# Designing a nanobody against a DUF4325 domain-containing protein

The target is a DUF4325 domain-containing protein from Pseudomonadota: MTTINVANDFSKWPAGRYRGDGPYSGEVFRDDVLVPALARAEIVEVQLDGARGYGSSFLEEAFGGLARLGKYTRQQLKERLKIVSLEDPSLPAEILFYIEKH

The starting nanobody, numbered sequentially along its chain: AVQLQASGGGFVQPGGSLRLSCAASGFTFSIDRMGWFRQAPGKEREFVSAIKWSEGIAYYADSVKGRFTISRDNSKNTVYLQMNSLRAEDTATYYCAAIEKIEGDGPYFKFYWGQGTQVTVSS

Modelled complex:
């Protein structure tokens, strides 16, 4: 298992959908952080606490976009991603919704 | 200050229905989403349902899908939880929650808890 701490390892201010929106966007997080982590570890824990929060565009592109890439099935993503969010305990359910909606 | 007032709890037999309400006030900025959590004695608080305020998109925990329906009334800043086909396992204190989207230097989201309302499902 490997752990990604978004606030410490990526940004305290994740925002935007596409790479063109900024360096801490959902597309950047998906392609540069999530995909490499899933390639090297069976379980990837994503710790969401400590950032200023997460908008729908960031989350949908990072996690819904991950499902759309087709590298992993929805079931694989549900089993291999562990979302931790104590500050906002509604985030794991929102993320699962985006993964399943693709 | 943000205030969340939940109501509508009570005692009901298995298979019965209840409707919870939660009225919100005191936000300086817009509501991003509202939802419900529950906590049974000796257990951790668990997610039940949430609704994105502007889009009206709803999400549910697997344990309540098909039995519970979340809805909102934007004019009253109120969220509702219609609970059907209630089971003993649904017995808990139900808490309303809201997330405010704070505009400024970048995205900032603040989570608020309401007071609980008791739901008891027993014969």
């Amino acid at each position: 298992m490997t752990t990604i701490n978004v606030a410490n390892d990526f940004s305290k201010w994740p925002a935007g959908r596409y790479r063109g929106d900024g360096p801490y966007s959902g597309e950047v997080f998906r392609d540069d952080v999530l995909v490499p982590a899933l390639a090297r570890a069976e379980i990837v824990e994503v710790q969401l606490d400590g950032a200023r929060g997460y908008g729908s565009s960031f989350l949908e592109e990072a996690f819904g976009g991950l499902a759309r890439l087709g590298k992993y099935t929805r079931q694989q993503l549900k089993e291999r991603l562990k979302i931790v969010s104590l500050e906002d305990p509604s985030l794991p359910a929102e993320i699962l919704f985006y993964i399943e909606k693709h | 200050a943000v205030q969340l007032q939940a109501s509508g709890g009570g005692f009901v037999q298995p298979g019965g229905s209840l409707r919870l309400s939660c009225a919100a006030s005191g936000f300086t900025f817009s509501i991003d989403r509202m939802g419900w959590f529950r906590q049974a004695p000796g257990k951790e608080r668990e997610f039940v349902s949430a609704i994105k305020w502007s889009e009206g998109i709803a999400y549910y925990a697997d344990s309540v899908k098909g039995r519970f329906t979340i809805s909102r009334d934007n004019s009253k800043n109120t969220v509702y939880l219609q609970m059907n086909s209630l089971r003993a396992e649904d017995t808990a204190t139900y808490y309303c929650a809201a997330i405010e989207k704070i505009e400024g230097d970048g995205p900032y989201f603040k989570f608020y808890w309401g007071q609980g309302t008791q739901v008891t499902v027993s014969s």

All structures and effects of sequence changes here are inferred from computation rather than measured.

## Step 1: D105M

Problem: If I introduce D105M, does predicted binding go down?

Solution: Yes, it drops. In CDR3, D105 has no stable partner, and methionine only grazes target R52. Elsewhere, binder F47 gains contact with target P89, but binder R33, F37 and F109 lose interactions with target E94, S90 and R52, respectively. These indirect losses may explain the drop.

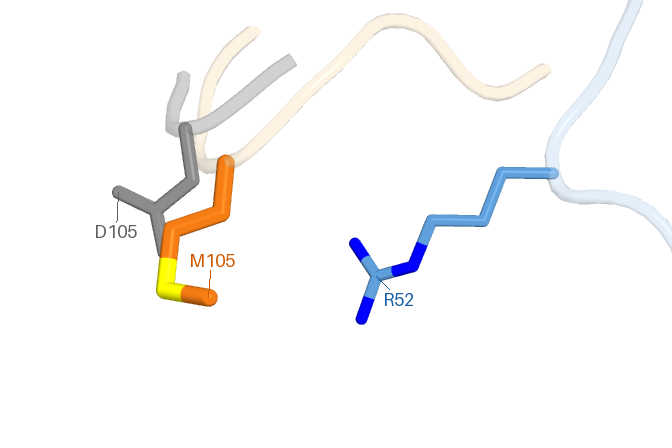
D105M near target R52, with the old side chain gray, the new one orange and the target's residues blue. Throughout, dashed lines are the polar contacts of just the one model drawn; the description keeps to bonds found in a majority of the models.

## Step 2: K52S

Problem: True or false: K52S strengthens predicted binding.

Solution: False; modelled binding gets far weaker. In CDR2, K52 forms a salt bridge with target E94 and a hydrogen bond with S56. Serine is probably too short to reach them, though the variant cannot be placed reliably.

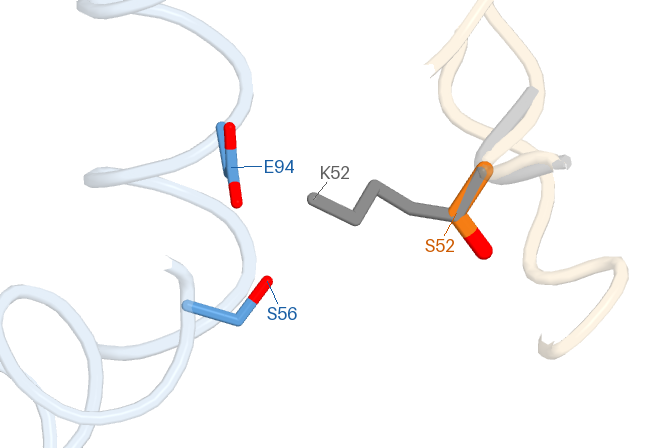
K52S overlaid on the earlier pose, with target S56 and E94.

## Step 3: I99Y

Problem: Good or bad for predicted binding: I99Y?

Solution: Bad. I99 in CDR3 only brushes target D88 and S90, whereas tyrosine lies against D88 and hydrogen-bonds to it. However, binder F111 loses target D88 and P89, and binder W113 also loses P89. The larger ring seems to gain its bond at the expense of existing packing.

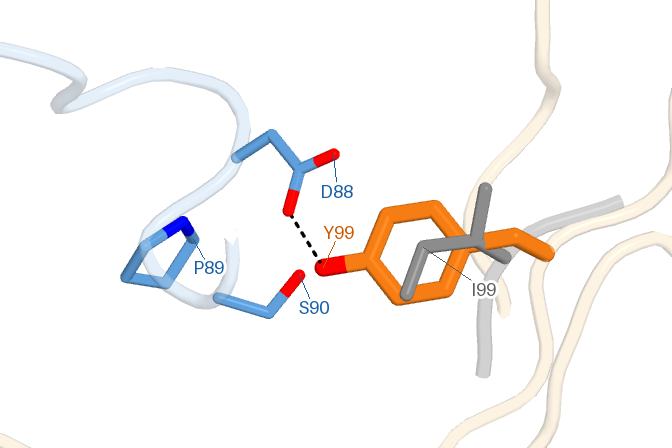
I99Y with target D88, P89 and S90.

## Step 4: R33K

Problem: Is R33K predicted to harm binding?

Solution: No, it is likely beneficial, and this design becomes the incumbent, our best so far. At this CDR1 position, lysine keeps arginine's salt bridges to target D88 and E94 and its hydrogen bond to S90. Binder I99 now rests against target D88, so the slimmer cation may allow a closer fit.

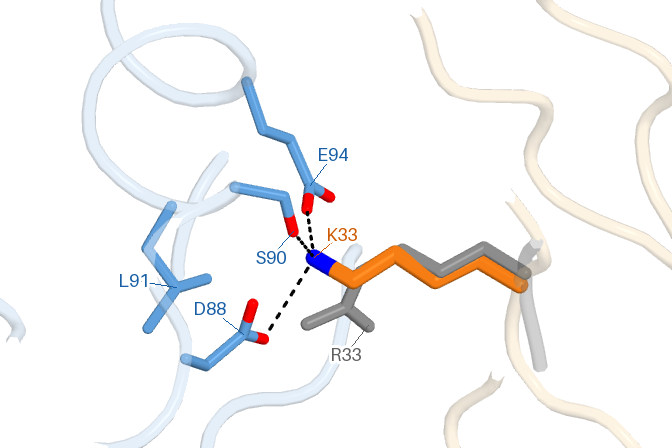
R33K with target D88, S90, L91 and E94.

## Step 5: F109E

Problem: Is F109E expected to enhance or reduce affinity?

Solution: It is expected to reduce it greatly. F109 in CDR3 covers target G53, Y54 and G55 and shares a backbone hydrogen bond with target R52. Glutamate keeps only the G53 contact and sits near target D88, where the two negative charges probably repel.

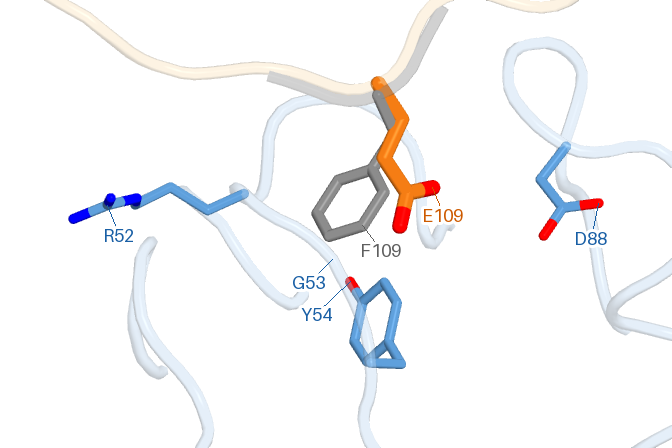
F109E, with the old binder overlaid on the new pose, near target R52, G53, Y54 and D88.

## Step 6: K52H

Problem: So if I introduce K52H, does predicted binding fall?

Solution: No, it holds about steady, and the incumbent stays. The salt bridge to target E94 gives way to hydrogen bonds with E94 and Y98. These appear to compensate, suggesting that reaching polar partners matters here even without a full charge.

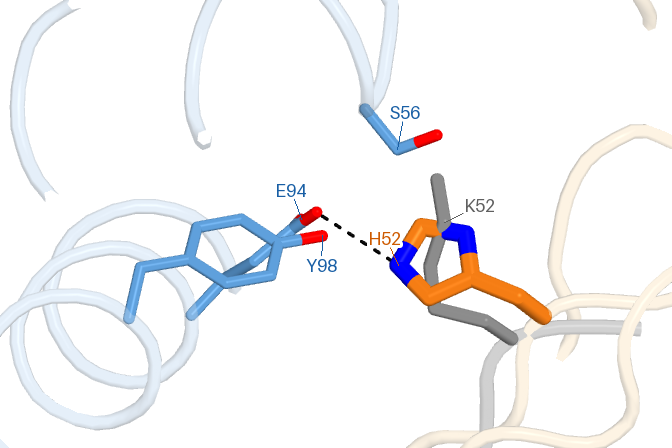
K52H with target S56, E94 and Y98.

## Step 7: K52R

Problem: True or false: K52R strengthens modelled binding.

Solution: True, predicted binding improves, and K52R joins R33K in the incumbent. Arginine keeps the salt bridge to target E94, hydrogen-bonds to the Y54 backbone and lies against G55 and S56. Its broad guanidinium group plausibly lets it engage helix and loop together. Binder Y59 also gains a hydrogen bond and packing with target S90, while binder P107 meets target W13.

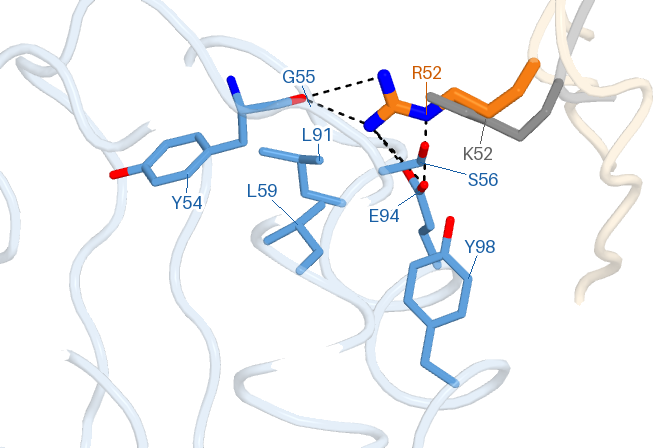
K52R with target Y54, G55, S56 and E94.

## Step 8: R52Y, G106I and Y108A

Problem: Good or bad for predicted binding: R52Y, G106I and Y108A together?

Solution: Very bad. Binder Y52 hydrogen-bonds to target E94 and Y98 but gives up the salt bridge and the Y54 backbone bond. In CDR3, I106 reaches target W13, and A108 still touches target R52. Binder K33, E55 and Y59 lose polar links to target D88, S56 and S90, respectively. The thinner polar network may be responsible, but no single replacement can be blamed.

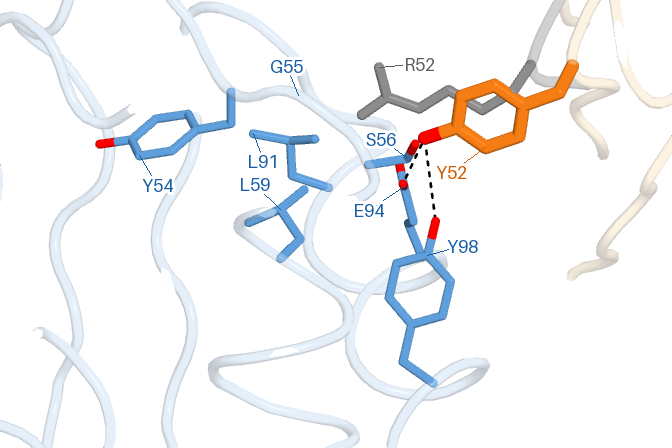
R52Y with target Y54, S56, E94 and Y98.

## Step 9: D105M

Problem: Is D105M predicted to harm binding in the present incumbent?

Solution: No, it is likely neutral, and is not kept. Neither residue holds a lasting contact with the target. The same replacement hurt in step 1, so its effect seems to depend on the surrounding sequence.

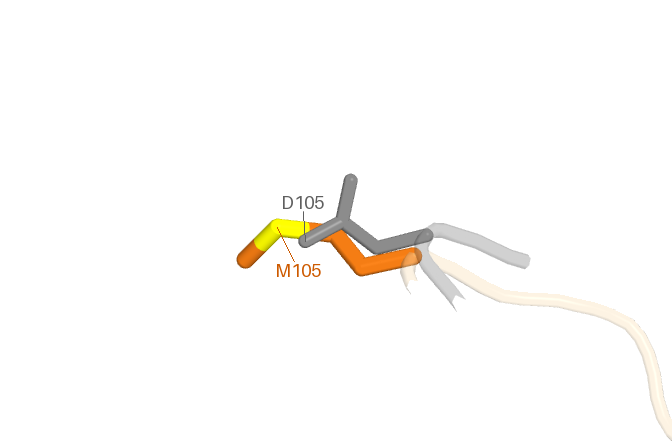
D105M, with no target residue close enough to draw.

## Step 10: F111N

Problem: Should we expect F111N to enhance or reduce affinity?

Solution: We expect a reduction. The F111 ring in CDR3 rests on target D88 and P89. Asparagine exchanges that packing for a hydrogen bond to the target's E87 backbone, apparently a poor substitute for covering a nonpolar proline.

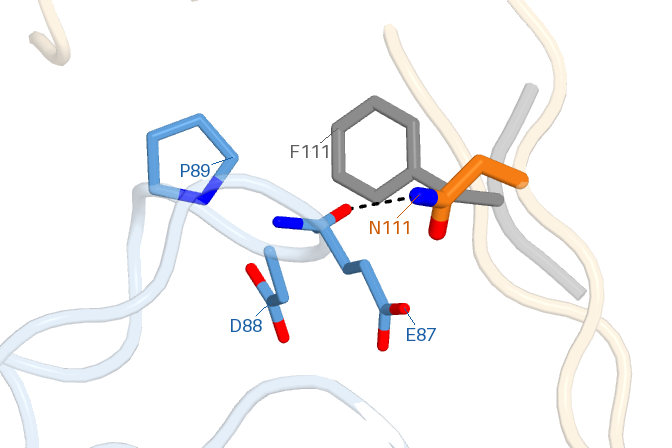
F111N with target E87, D88 and P89.

## Step 11: F109I

Problem: If I introduce F109I, does computed binding go down?

Solution: No, it stays about level, and the incumbent keeps F109. Isoleucine retains contact with target G53 but loses Y54 and the backbone bond to target R52. Those interactions therefore look dispensable, which points to charge as glutamate's likely problem in step 5.

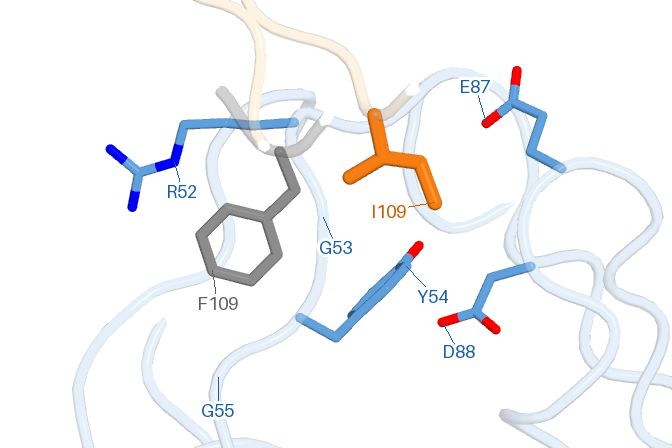
F109I with target R52, G53, Y54 and D88.

## Step 12: R52F, Y59H and F111I

Problem: True or false: combining R52F, Y59H and F111I strengthens predicted binding.

Solution: False; modelled binding is far weaker, and no dependable pose emerges. In the incumbent, binder R52 pairs with target E94, Y59 in CDR2 lies along target S90, A93, E94 and F97, and binder F111 covers target D88 and P89. All three are disturbed at once, so their effects cannot be separated.

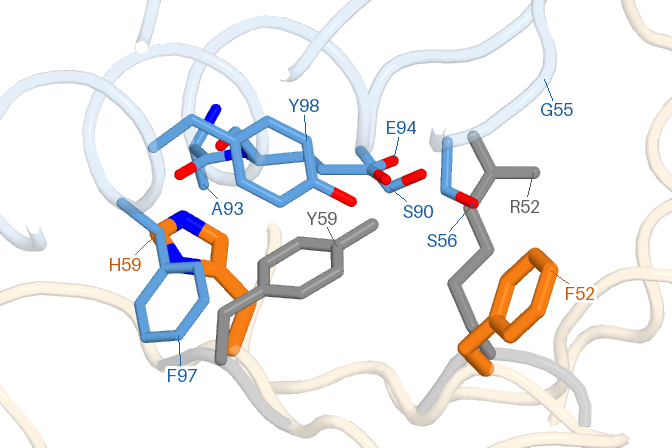
Y59H and R52F overlaid on the earlier pose, with target S56, S90, E94 and F97.

## Step 13: I57V

Problem: Good or bad for modelled binding: I57V?

Solution: Bad. Both side chains touch target F97 from CDR2, but valine is one carbon smaller. Binder Y59 loses its packing against target S90, and binder P107 trades target W13 for a backbone hydrogen bond to target R52. Isoleucine's extra bulk may help seat the wider interface.

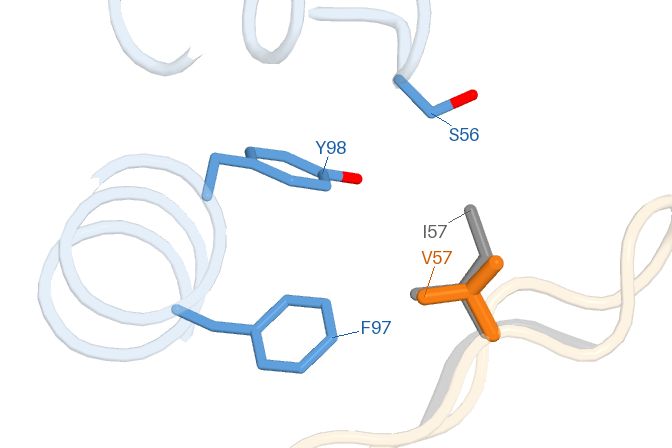
I57V with target S56, F97 and Y98.

## Step 14: K33F

Problem: Is K33F expected to be harmful to binding?

Solution: Yes, it is predicted to be very harmful. Binder K33 links target D88, E94 and S90, and phenylalanine offers neither a charge nor a hydrogen-bonding group. That is the probable cause, although the variant's placement is too uncertain to read.

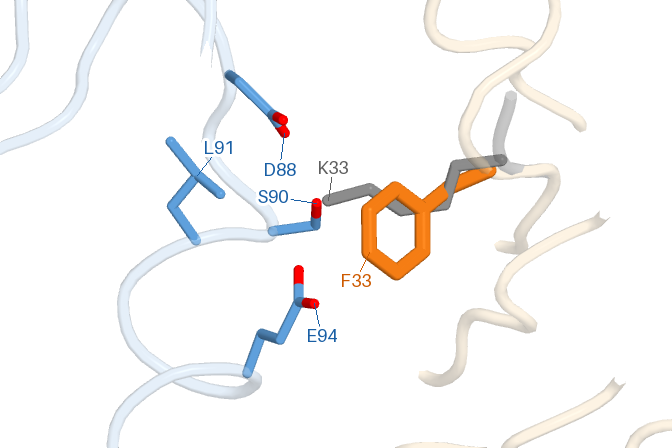
K33F overlaid on the earlier pose, with target D88, S90, L91 and E94.

## Step 15: K33E, A58V and P107Q

Problem: Are K33E, A58V and P107Q together expected to enhance or reduce affinity?

Solution: They are expected to reduce it sharply, and no trustworthy pose results. Beforehand, A58 in CDR2 skims target F97, and P107 in CDR3 leans on target W13. Glutamate in place of binder K33 would face the acidic target D88 and E94, so repulsion is plausible, but this step does not isolate it.

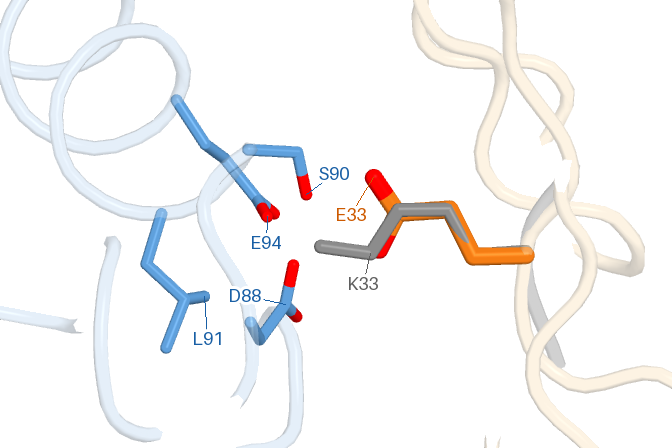
K33E overlaid on the earlier pose, with target D88, S90, L91 and E94.

## Step 16: W53I, G106P and F109H

Problem: So if I introduce W53I, G106P and F109H, does predicted binding go down?

Solution: No, it goes up, and all three enter the incumbent. Position 53 in CDR2 has no persistent target contact before or after. Binder G106 only grazes target R52, whereas proline nestles against both it and target W13, and may stiffen CDR3. Binder H109 keeps the backbone bond to target R52 and contact with G53, but loses Y54. The credit belongs to the combination.

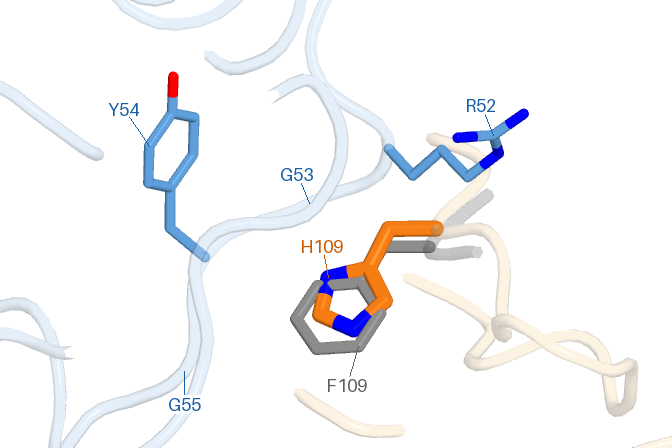
F109H with target R52, G53, Y54 and G55.

## What this target wants

The best design carries R33K, K52R, W53I, G106P and F109H. Its interface is modelled with confidence, and its predicted binding is far better than the starting nanobody's.

Its sequence: AVQLQASGGGFVQPGGSLRLSCAASGFTFSIDKMGWFRQAPGKEREFVSAIRISEGIAYYADSVKGRFTISRDNSKNTVYLQMNSLRAEDTATYYCAAIEKIEGDPPYHKFYWGQGTQVTVSS

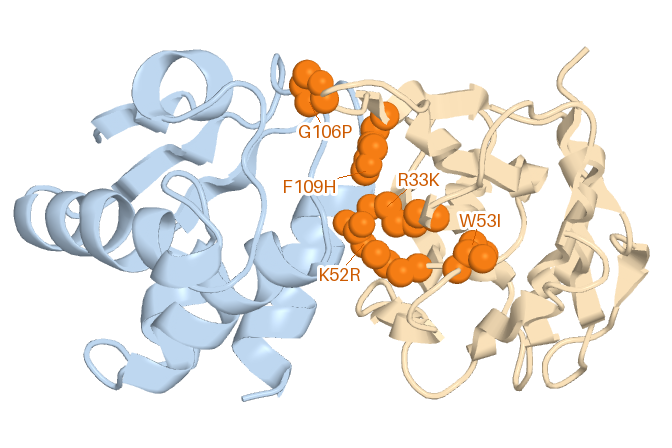
The whole final complex, with the target pale blue, the binder pale orange and side chains that differ from the start as orange spheres.

Above all, the predictions favor two positive binder side chains facing the target's acidic patch. Lysine does best at 33, bridging target D88 and E94. Arginine does best at 52, joining target E94 to the Y54 backbone.

Around them, the predictions favor nonpolar packing: binder I57 against target F97, and binder F111 over target P89. Binder Y59 and the framework residues F37, F47 and W113 extend that cover, though none is tested alone. Binder position 109 accepts phenylalanine or isoleucine, and histidine does well in company with I53 and P106.

They disfavor an aromatic ring at binder position 33, a short side chain at 52, a smaller one at 57, and acidic residues near target D88. They also argue against gaining a hydrogen bond at the cost of packing around target P89.